# Mutating a nanobody against a Pseudomonas oxidoreductase

The surface covered by this nanobody was a β-strand flanked by helices and loops, on a short-chain dehydrogenase/reductase from the Pseudomonas syringae group. It was largely hydrophobic, with charged and polar residues around the rim.

Target: MAYSAAKGAIVQITKSLAEAYAPDNIRVNAVAPGWITTPLLAKIDDQPRIDRLLSRTPMRRFGSAEEVAKVIAFLASDAASFVTGVVLPVDGGYLTSAI

Starting nanobody: QVQLVESGGGLVQPGGSLRLSCAASGSLSSINRIGWYRQAPGKQRELVAHISSGGSTYYADSVKGRFTISRDNAKNTVYLQMNSLKPEDTAVYYCNELSLYLLGGYFIVLLSPNSWGQGTQVTVSS

Predicted complex (target, then binder):
Amino acid sequence: MAYSAAKGAIVQITKSLAEAYAPDNIRVNAVAPGWITTPLLAKIDDQPRIDRLLSRTPMRRFGSAEEVAKVIAFLASDAASFVTGVVLPVDGGYLTSAI
Amino acid sequence: QVQLVESGGGLVQPGGSLRLSCAASGSLSSINRIGWYRQAPGKQRELVAHISSGGSTYYADSVKGRFTISRDNAKNTVYLQMNSLKPEDTAVYYCNELSLYLLGGYFIVLLSPNSWGQGTQVTVSS
């Protein structure tokens, strides 16, 4: 699937940048959002598609932009001072259910 | 190599206001995003707010609705307006570059701990 190949490349880019910048004390991480509620998504008149997405999401809901922003804030803080090279899914478990 | 200098801290009573300034030594336009951080005694530095060159903003839950970040490119300065201050806001406040960009639906976050300035002290006490 083209989606999976592109996401794999971003994971490798994140790890490579984290390794390259570590001597400079620069941390490099990524956040991978899952299905996030947006005004556009709220207007979709396709309940069977929405139900299929929710059925594949263990937490049985869409995430919010605010939930993603809070994870970014954590990665940018001293609380994550020893965290580098990670790609962190914020997807309600979606990726684990697909496998 | 733009240096960022914090100012505007001080002593204020609960409920009061302060305006912090983050002045750049060079062109602010070369900096994608500026974040305000704070570090209370014995605690880790936390991100409080950030603003992009395009003006989009983020606020931590603990300050949302009370703090406003703004950017004046003509003055090469980013401001943090702090209203309704609480004793819990007592900290040294720092500004720093935050590199955040979108690649293939992923948000890539880069942060350098080595570019911190001296900060500006904010003390909120009755």
């Amino acid at each position: 699937m083209a989606y999976s190949a592109a996401k794999g490349a971003i994971v490798q880019i994140t790890k490579s940048l984290a390794e390259a910048y570590a001597p400079d004390n620069i941390r490099v991480n990524a956040v991978a959002p899952g299905w996030i509620t947006t005004p556009l998504l709220a207007k979709i008149d396709d309940q069977p598609r929405i139900d299929r997405l929710l059925s594949r999401t263990p937490m049985r809901r869409f995430g919010s932009a605010e939930e993603v922003a809070k994870v970014i804030a954590f990665l940018a803080s001293d609380a994550a001072s020893f965290v580098t090279g990670v790609v962190l899914p914020v997807d309600g478990g979606y990726l684990t259910s697909a496998i | 190599q733009v240096q960022l200098v914090e100012s505007g801290g001080g002593l204020v009573q609960p409920g009061g206001s302060l305006r912090l300034s983050c002045a750049a030594s060079g062109s602010l336009s070369s900096i994608n995003r500026i974040g305000w951080y704070r570090q209370a005694p014995g605690k880790q530095r936390e991100l409080v707010a950030h603003i992009s060159s395009g003006g989009s903003t983020y606020y931590a839950d603990s300050v949302k609705g009370r703090f406003t970040i703004s950017r004046d490119n003509a003055k090469n300065t980013v401001y943090l307006q702090m209203n309704s201050l609480k004793p819990e806001d007592t900290a040294v406040y720092y500004c720093n570059e935050l590199s955040l960009y979108l690649l293939g639906g992923y948000f890539i976050v880069l942060l350098s701990p080595n570019s911190w300035g001296q900060g500006t002290q904010v003390t909120v006490s009755s």

Numbering is sequential along each chain and follows no antibody scheme. The binder's CDR3 paired with the target strand at R27, N29 and V31, while its framework formed salt bridges with target E66, K70 and D78. All complexes were modelled and all outcomes predicted, with nothing measured. Each mutant was built on the baseline, the best design up to that point.

## Y106→F + V109→F + L111→T

Binder Y106 touched target K7, I10, A32 and V87, while V109 and L111 paired with the strand. The model said these mutations weakened the interface. The pairing survived and F109 gained contacts, so the contacts alone did not explain the loss.

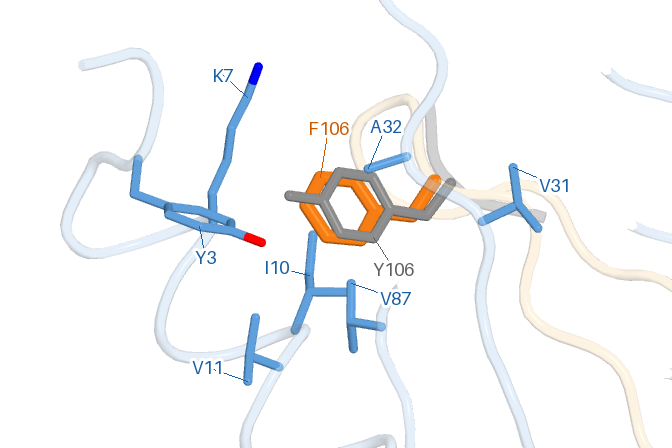
Y106→F near target K7, I10 and V87, with the old side chain gray, the new one orange and target residues blue. In every panel, a dashed line is a polar contact in that particular model; a bond that most other predictions lack is treated as absent in the text.

## L110→N

Binder L110 rested against target Y21, I26 and V28. With asparagine introduced, the predicted verdict was essentially no change, and the baseline stayed. N110 kept only V28, suggesting that leucine's wider hydrophobic reach contributed little.

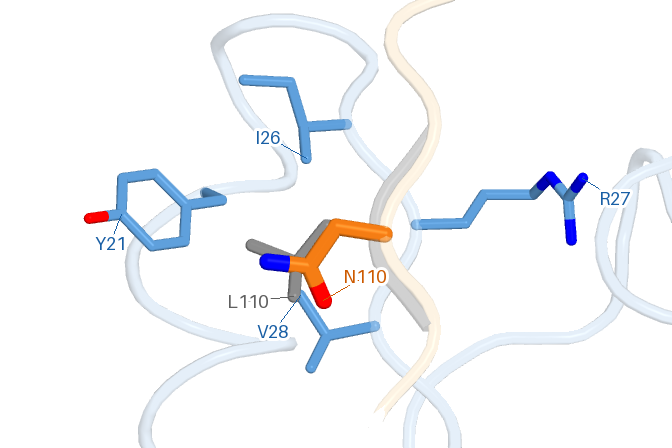
L110→N beside target Y21, I26 and V28.

## Y58→V

In CDR2, Y58 lay over target A69 and A73. Carrying valine, the nanobody was predicted to bind more weakly than the baseline. It could not be placed reliably on the target, though a short side chain would plausibly cover these helical alanines less well than a ring.

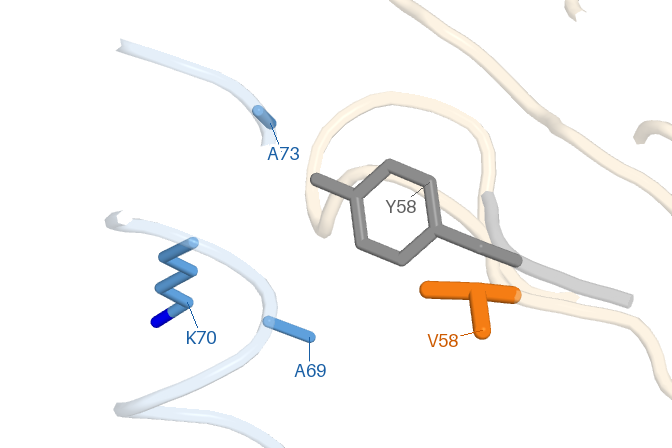
Y58→V with target A69, K70 and A73.

## L110→S + L111→I

Binder L110 touched target Y21, I26 and V28, and L111 met target A76 and the R27 backbone. Predicted binding improved, and this mutant became the baseline. S110 kept only V28, I111 kept A76 without the backbone bond, and binder Q44 gained a hydrogen bond to target D78. These mixed changes did not clearly explain the gain or single out either mutation.

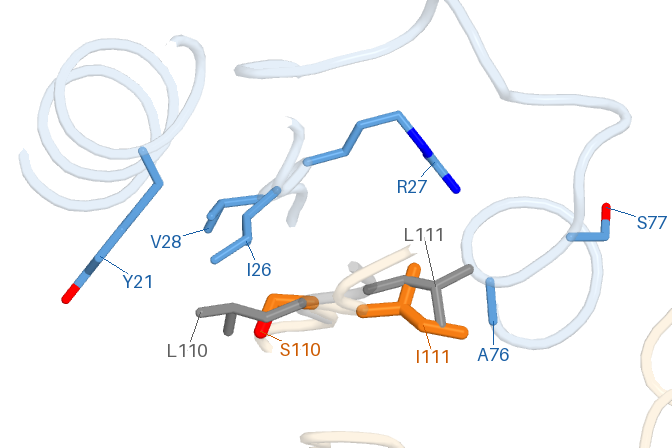
L110→S + L111→I near target I26, V28 and A76.

## L103→V

Binder L103 leaned on target I10. The model said valine left the interface about as strong, and it was not kept. V103 still reached I10, so a smaller aliphatic group apparently sufficed.

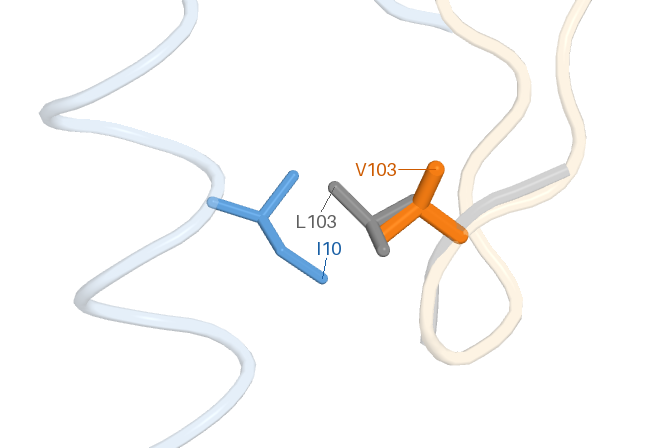
L103→V beside target I10.

## L103→M + F107→W

Binder L103 touched target I10, while F107 sat against target P33, V68 and I72. With both mutations introduced, computed binding hardly changed, leaving the baseline in place. M103 kept I10, and W107 lost V68 but held its backbone bond to target V31. The site seemed to tolerate a larger aromatic ring.

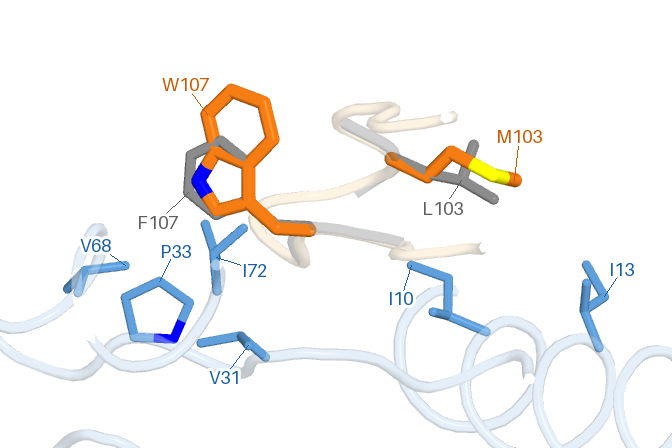
L103→M + F107→W with target I10, P33, V68 and I72.

## G105→Y + F107→I

Binder G105 grazed target K7 and P33, and F107 occupied the hydrophobic patch around target I72. This mutant was expected to be a far weaker binder than the baseline. No dependable binding arrangement emerged. Losing glycine's flexibility, the phenyl ring or both could have been responsible.

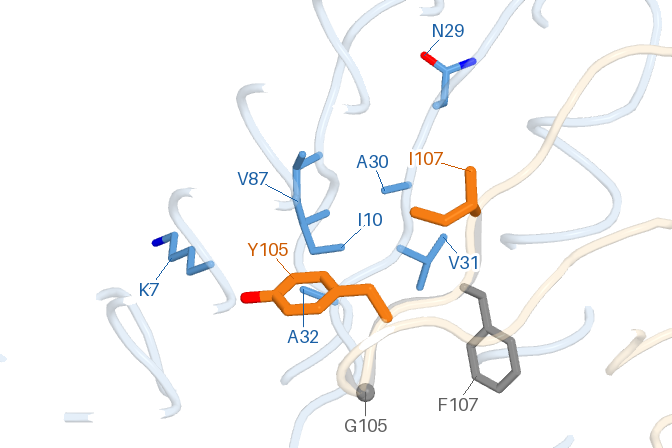
G105→Y + F107→I with target K7, I10 and V31.

## Y58→Q

Binder Y58 again started out covering target A69 and A73. Relative to the baseline, predicted binding deteriorated with glutamine. Q58 only brushed A69, and binder Q44 lost its hydrogen bond to target D78. Together with the valine result, this suggested that the helix preferred a broad, flat partner.

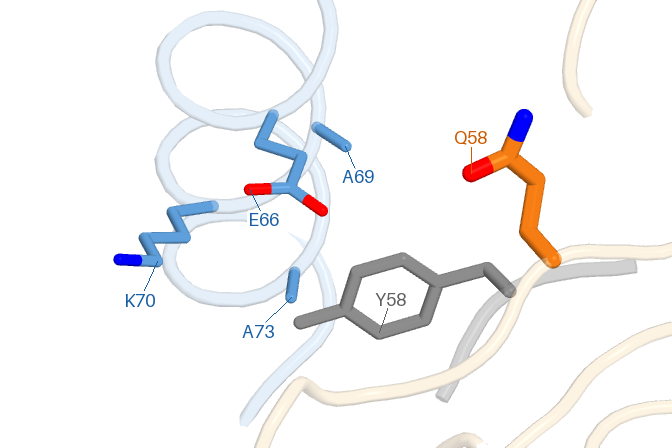
Y58→Q near target A69 and A73.

## I108→Y + S112→V

Binder I108 lightly touched target I10, T14 and the strand, while S112 skimmed target I26. According to the model, the pair weakened the interface. Y108 pressed on target A30, V112 found no steady partner, and binder Y106 lost target K7. The bulky tyrosine may have disturbed the loop, although neither mutation was tested alone.

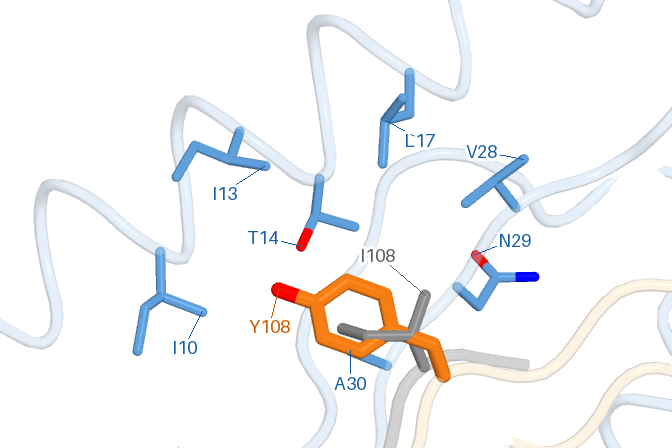
I108→Y among target I10, T14 and A30.

## P113→E

Binder P113 sat against target N25 and I26. With glutamate introduced, the predicted verdict was a large improvement, making this the baseline.

E113 formed a backbone hydrogen bond with target N25 and a salt bridge with R27, despite lying near the negative D78. Binder I111 regained its backbone bond to target R27, and binder Y37 and N114 gained hydrogen bonds to target A76 and N25, respectively. Proline lacks a backbone NH and restricts the chain, so replacing it probably let the strand pairing extend.

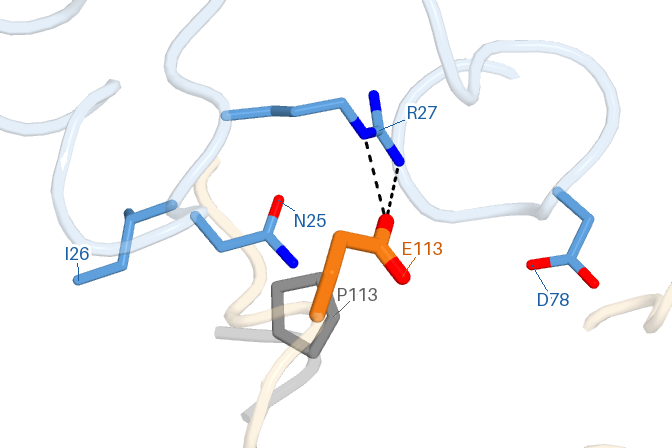
P113→E with target N25, R27 and D78.

## Y58→K + L98→A + F107→P

Binder Y58 and L98 covered target A69, A73 and A76, and F107 paired with target V31. Carrying these mutations, the nanobody was predicted to bind far more weakly. Its placement was too uncertain to read contacts from. Proline could have broken the pairing, while the other mutations removed hydrophobic surface.

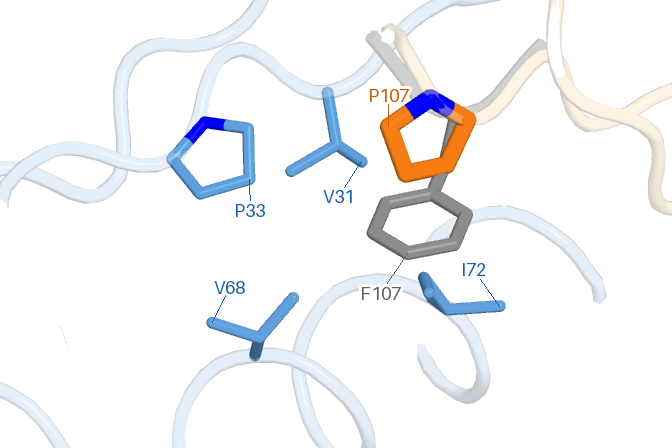
F107→P near target V31, P33 and I72.

## L103→I + V109→L + E113→N

Binder L103 touched target I10, V109 touched target I72, and E113 formed the salt bridge with target R27. Predicted binding held roughly level, so the baseline stayed. I103 barely reached I10, while L109 met target L75 and A76. N113 lost the salt bridge but kept the backbone bond to target N25, hinting that charge was dispensable, unless another mutation compensated.

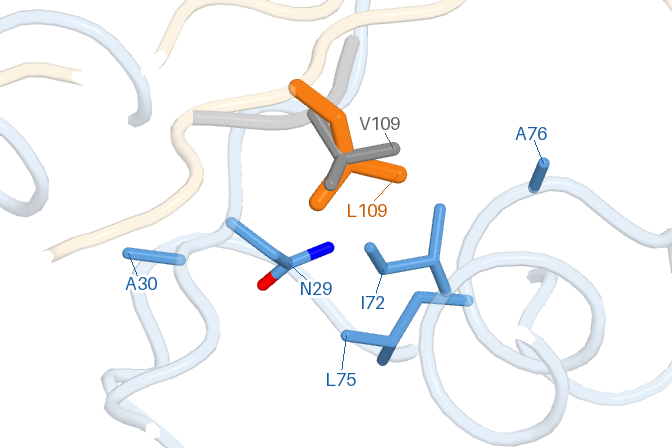
V109→L among target N29, I72, L75 and A76.

## L98→M + S112→N + E113→Q

Binder L98 touched target A76, S112 grazed target N25 and I26, and E113 engaged target N25 and R27. The model said this combination strengthened the interface, and it became the baseline.

M98 kept A76 and N112 settled against I26. Q113 retained the backbone pairing and hydrogen-bonded to target N25, R27 and the S81 backbone. A neutral amide may have suited this polar spot by avoiding repulsion from target D78, but the gain could not be assigned to one mutation.

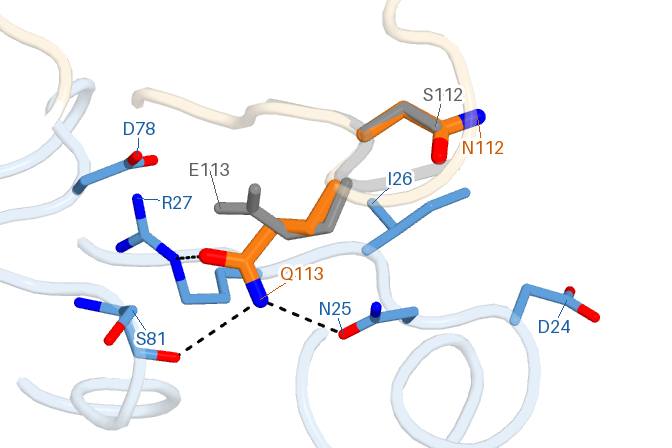
S112→N + E113→Q with target N25, I26, R27 and S81.

## Y106→P + I108→L + N114→R

Binder Y106 contacted target K7, I10, A32 and V87, I108 skimmed the strand, and N114 hydrogen-bonded to target N25. With these mutations introduced, the predicted verdict was severe impairment. P106 kept only I10, L108 met target V28, and R114 touched target D24 and N25 without the hydrogen bond. Binder G104 also lost its bond to target K7, so proline may have distorted the loop.

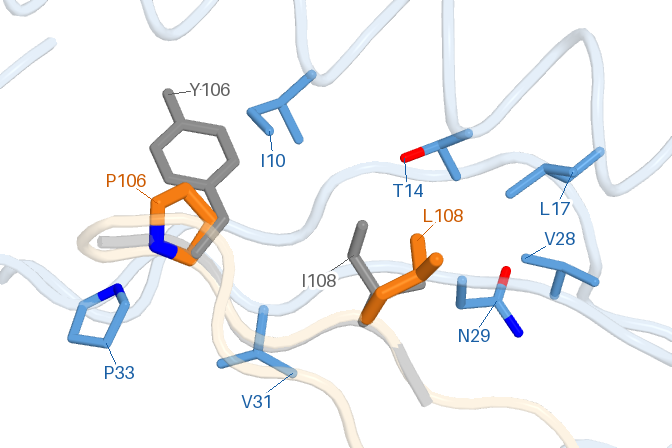
Y106→P + I108→L near target I10, V28 and V31.

## N114→Y

Binder N114 hydrogen-bonded to target N25. Carrying tyrosine there, the nanobody was expected to be a weaker binder than the baseline. Y114 touched N25 without bonding, and neighbouring Q113 lost a hydrogen bond to it too. The small amide probably fitted this polar network better.

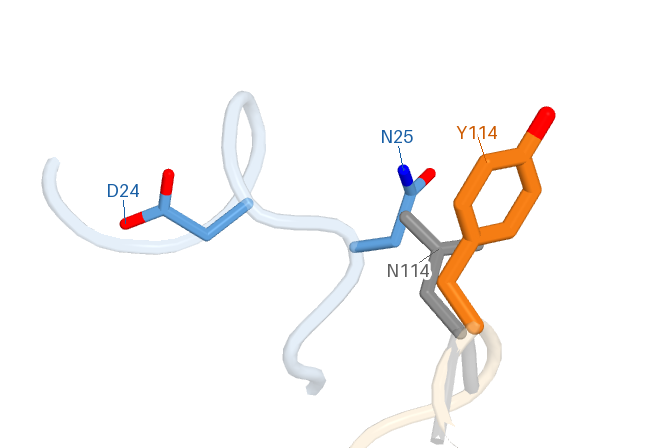
N114→Y beside target D24 and N25.

## G105→I + Q113→H + N114→H

Binder G105 lightly touched target K7 and P33, while Q113 and N114 held target N25. Against the baseline, computed binding deteriorated sharply. I105 reached target I10 and A32, but binder G104 and Y106 lost K7, and neither histidine made lasting contact. Both ends of the paired segment appeared to have been disturbed.

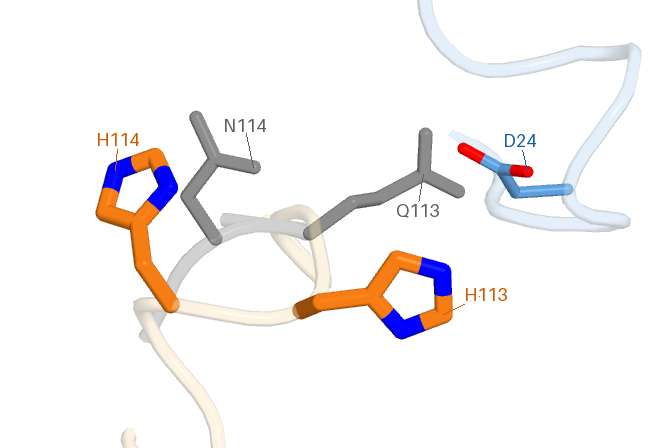
Q113→H + N114→H near target D24, with the old binder superimposed on the new pose.

## I111→Q + Q113→P + N114→S

Binder I111 and Q113 paired with the backbones of target R27 and N25, and N114 also bonded to N25. The model said these mutations greatly weakened the interface. Both backbone bonds disappeared, and S114 had no stable contact. This fitted the idea that proline at 113 cut the pairing short, though the other mutations may have contributed.

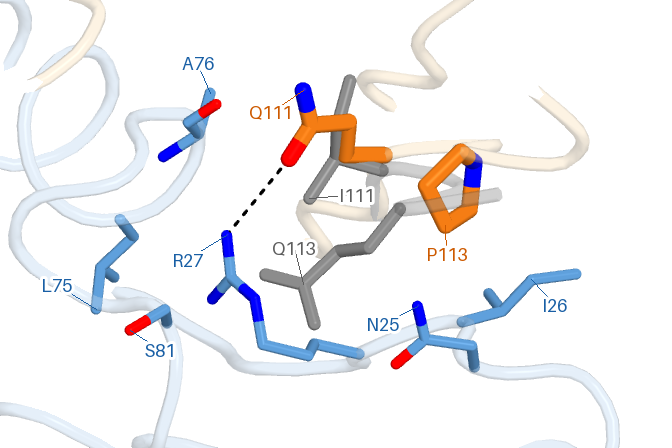
I111→Q + Q113→P with target N25, R27 and A76.

## The best design and what this target wanted

The best design carried L98→M + L110→S + L111→I + S112→N + P113→Q. It was predicted to bind far better than the starting nanobody, with a confidently modelled interface.

Final nanobody: QVQLVESGGGLVQPGGSLRLSCAASGSLSSINRIGWYRQAPGKQRELVAHISSGGSTYYADSVKGRFTISRDNAKNTVYLQMNSLKPEDTAVYYCNEMSLYLLGGYFIVSINQNSWGQGTQVTVSS

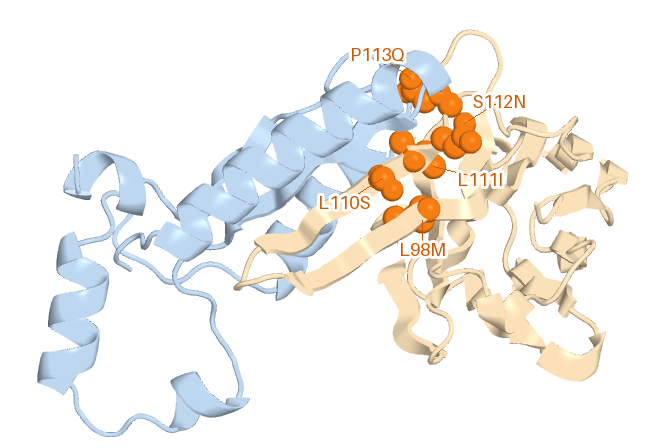
The final complex, with the target pale blue, the binder pale orange and side chains that differ from the start as orange spheres.

The predictions favored a CDR3 running alongside the target strand, with binder positions 107, 109, 111 and 113 paired to the backbones of target V31, N29, R27 and N25. At the polar end, they favored glutamine or glutamate at binder 113, with asparagine apparently tolerated, and asparagine at 114. The hydrophobic surfaces were best served by aromatics at binder 58, 106 and 107 and modest aliphatic side chains at 103 and 109, while 110 could be small and polar. The framework salt bridges remained in the final design but were never tested by mutation.

The predictions disfavored valine or glutamine at binder 58, tyrosine at 114 and especially proline at 113. Mutants with proline at 106 or 107, or a bulky replacement for G105, also fared very poorly, although those mutations were only seen in combinations.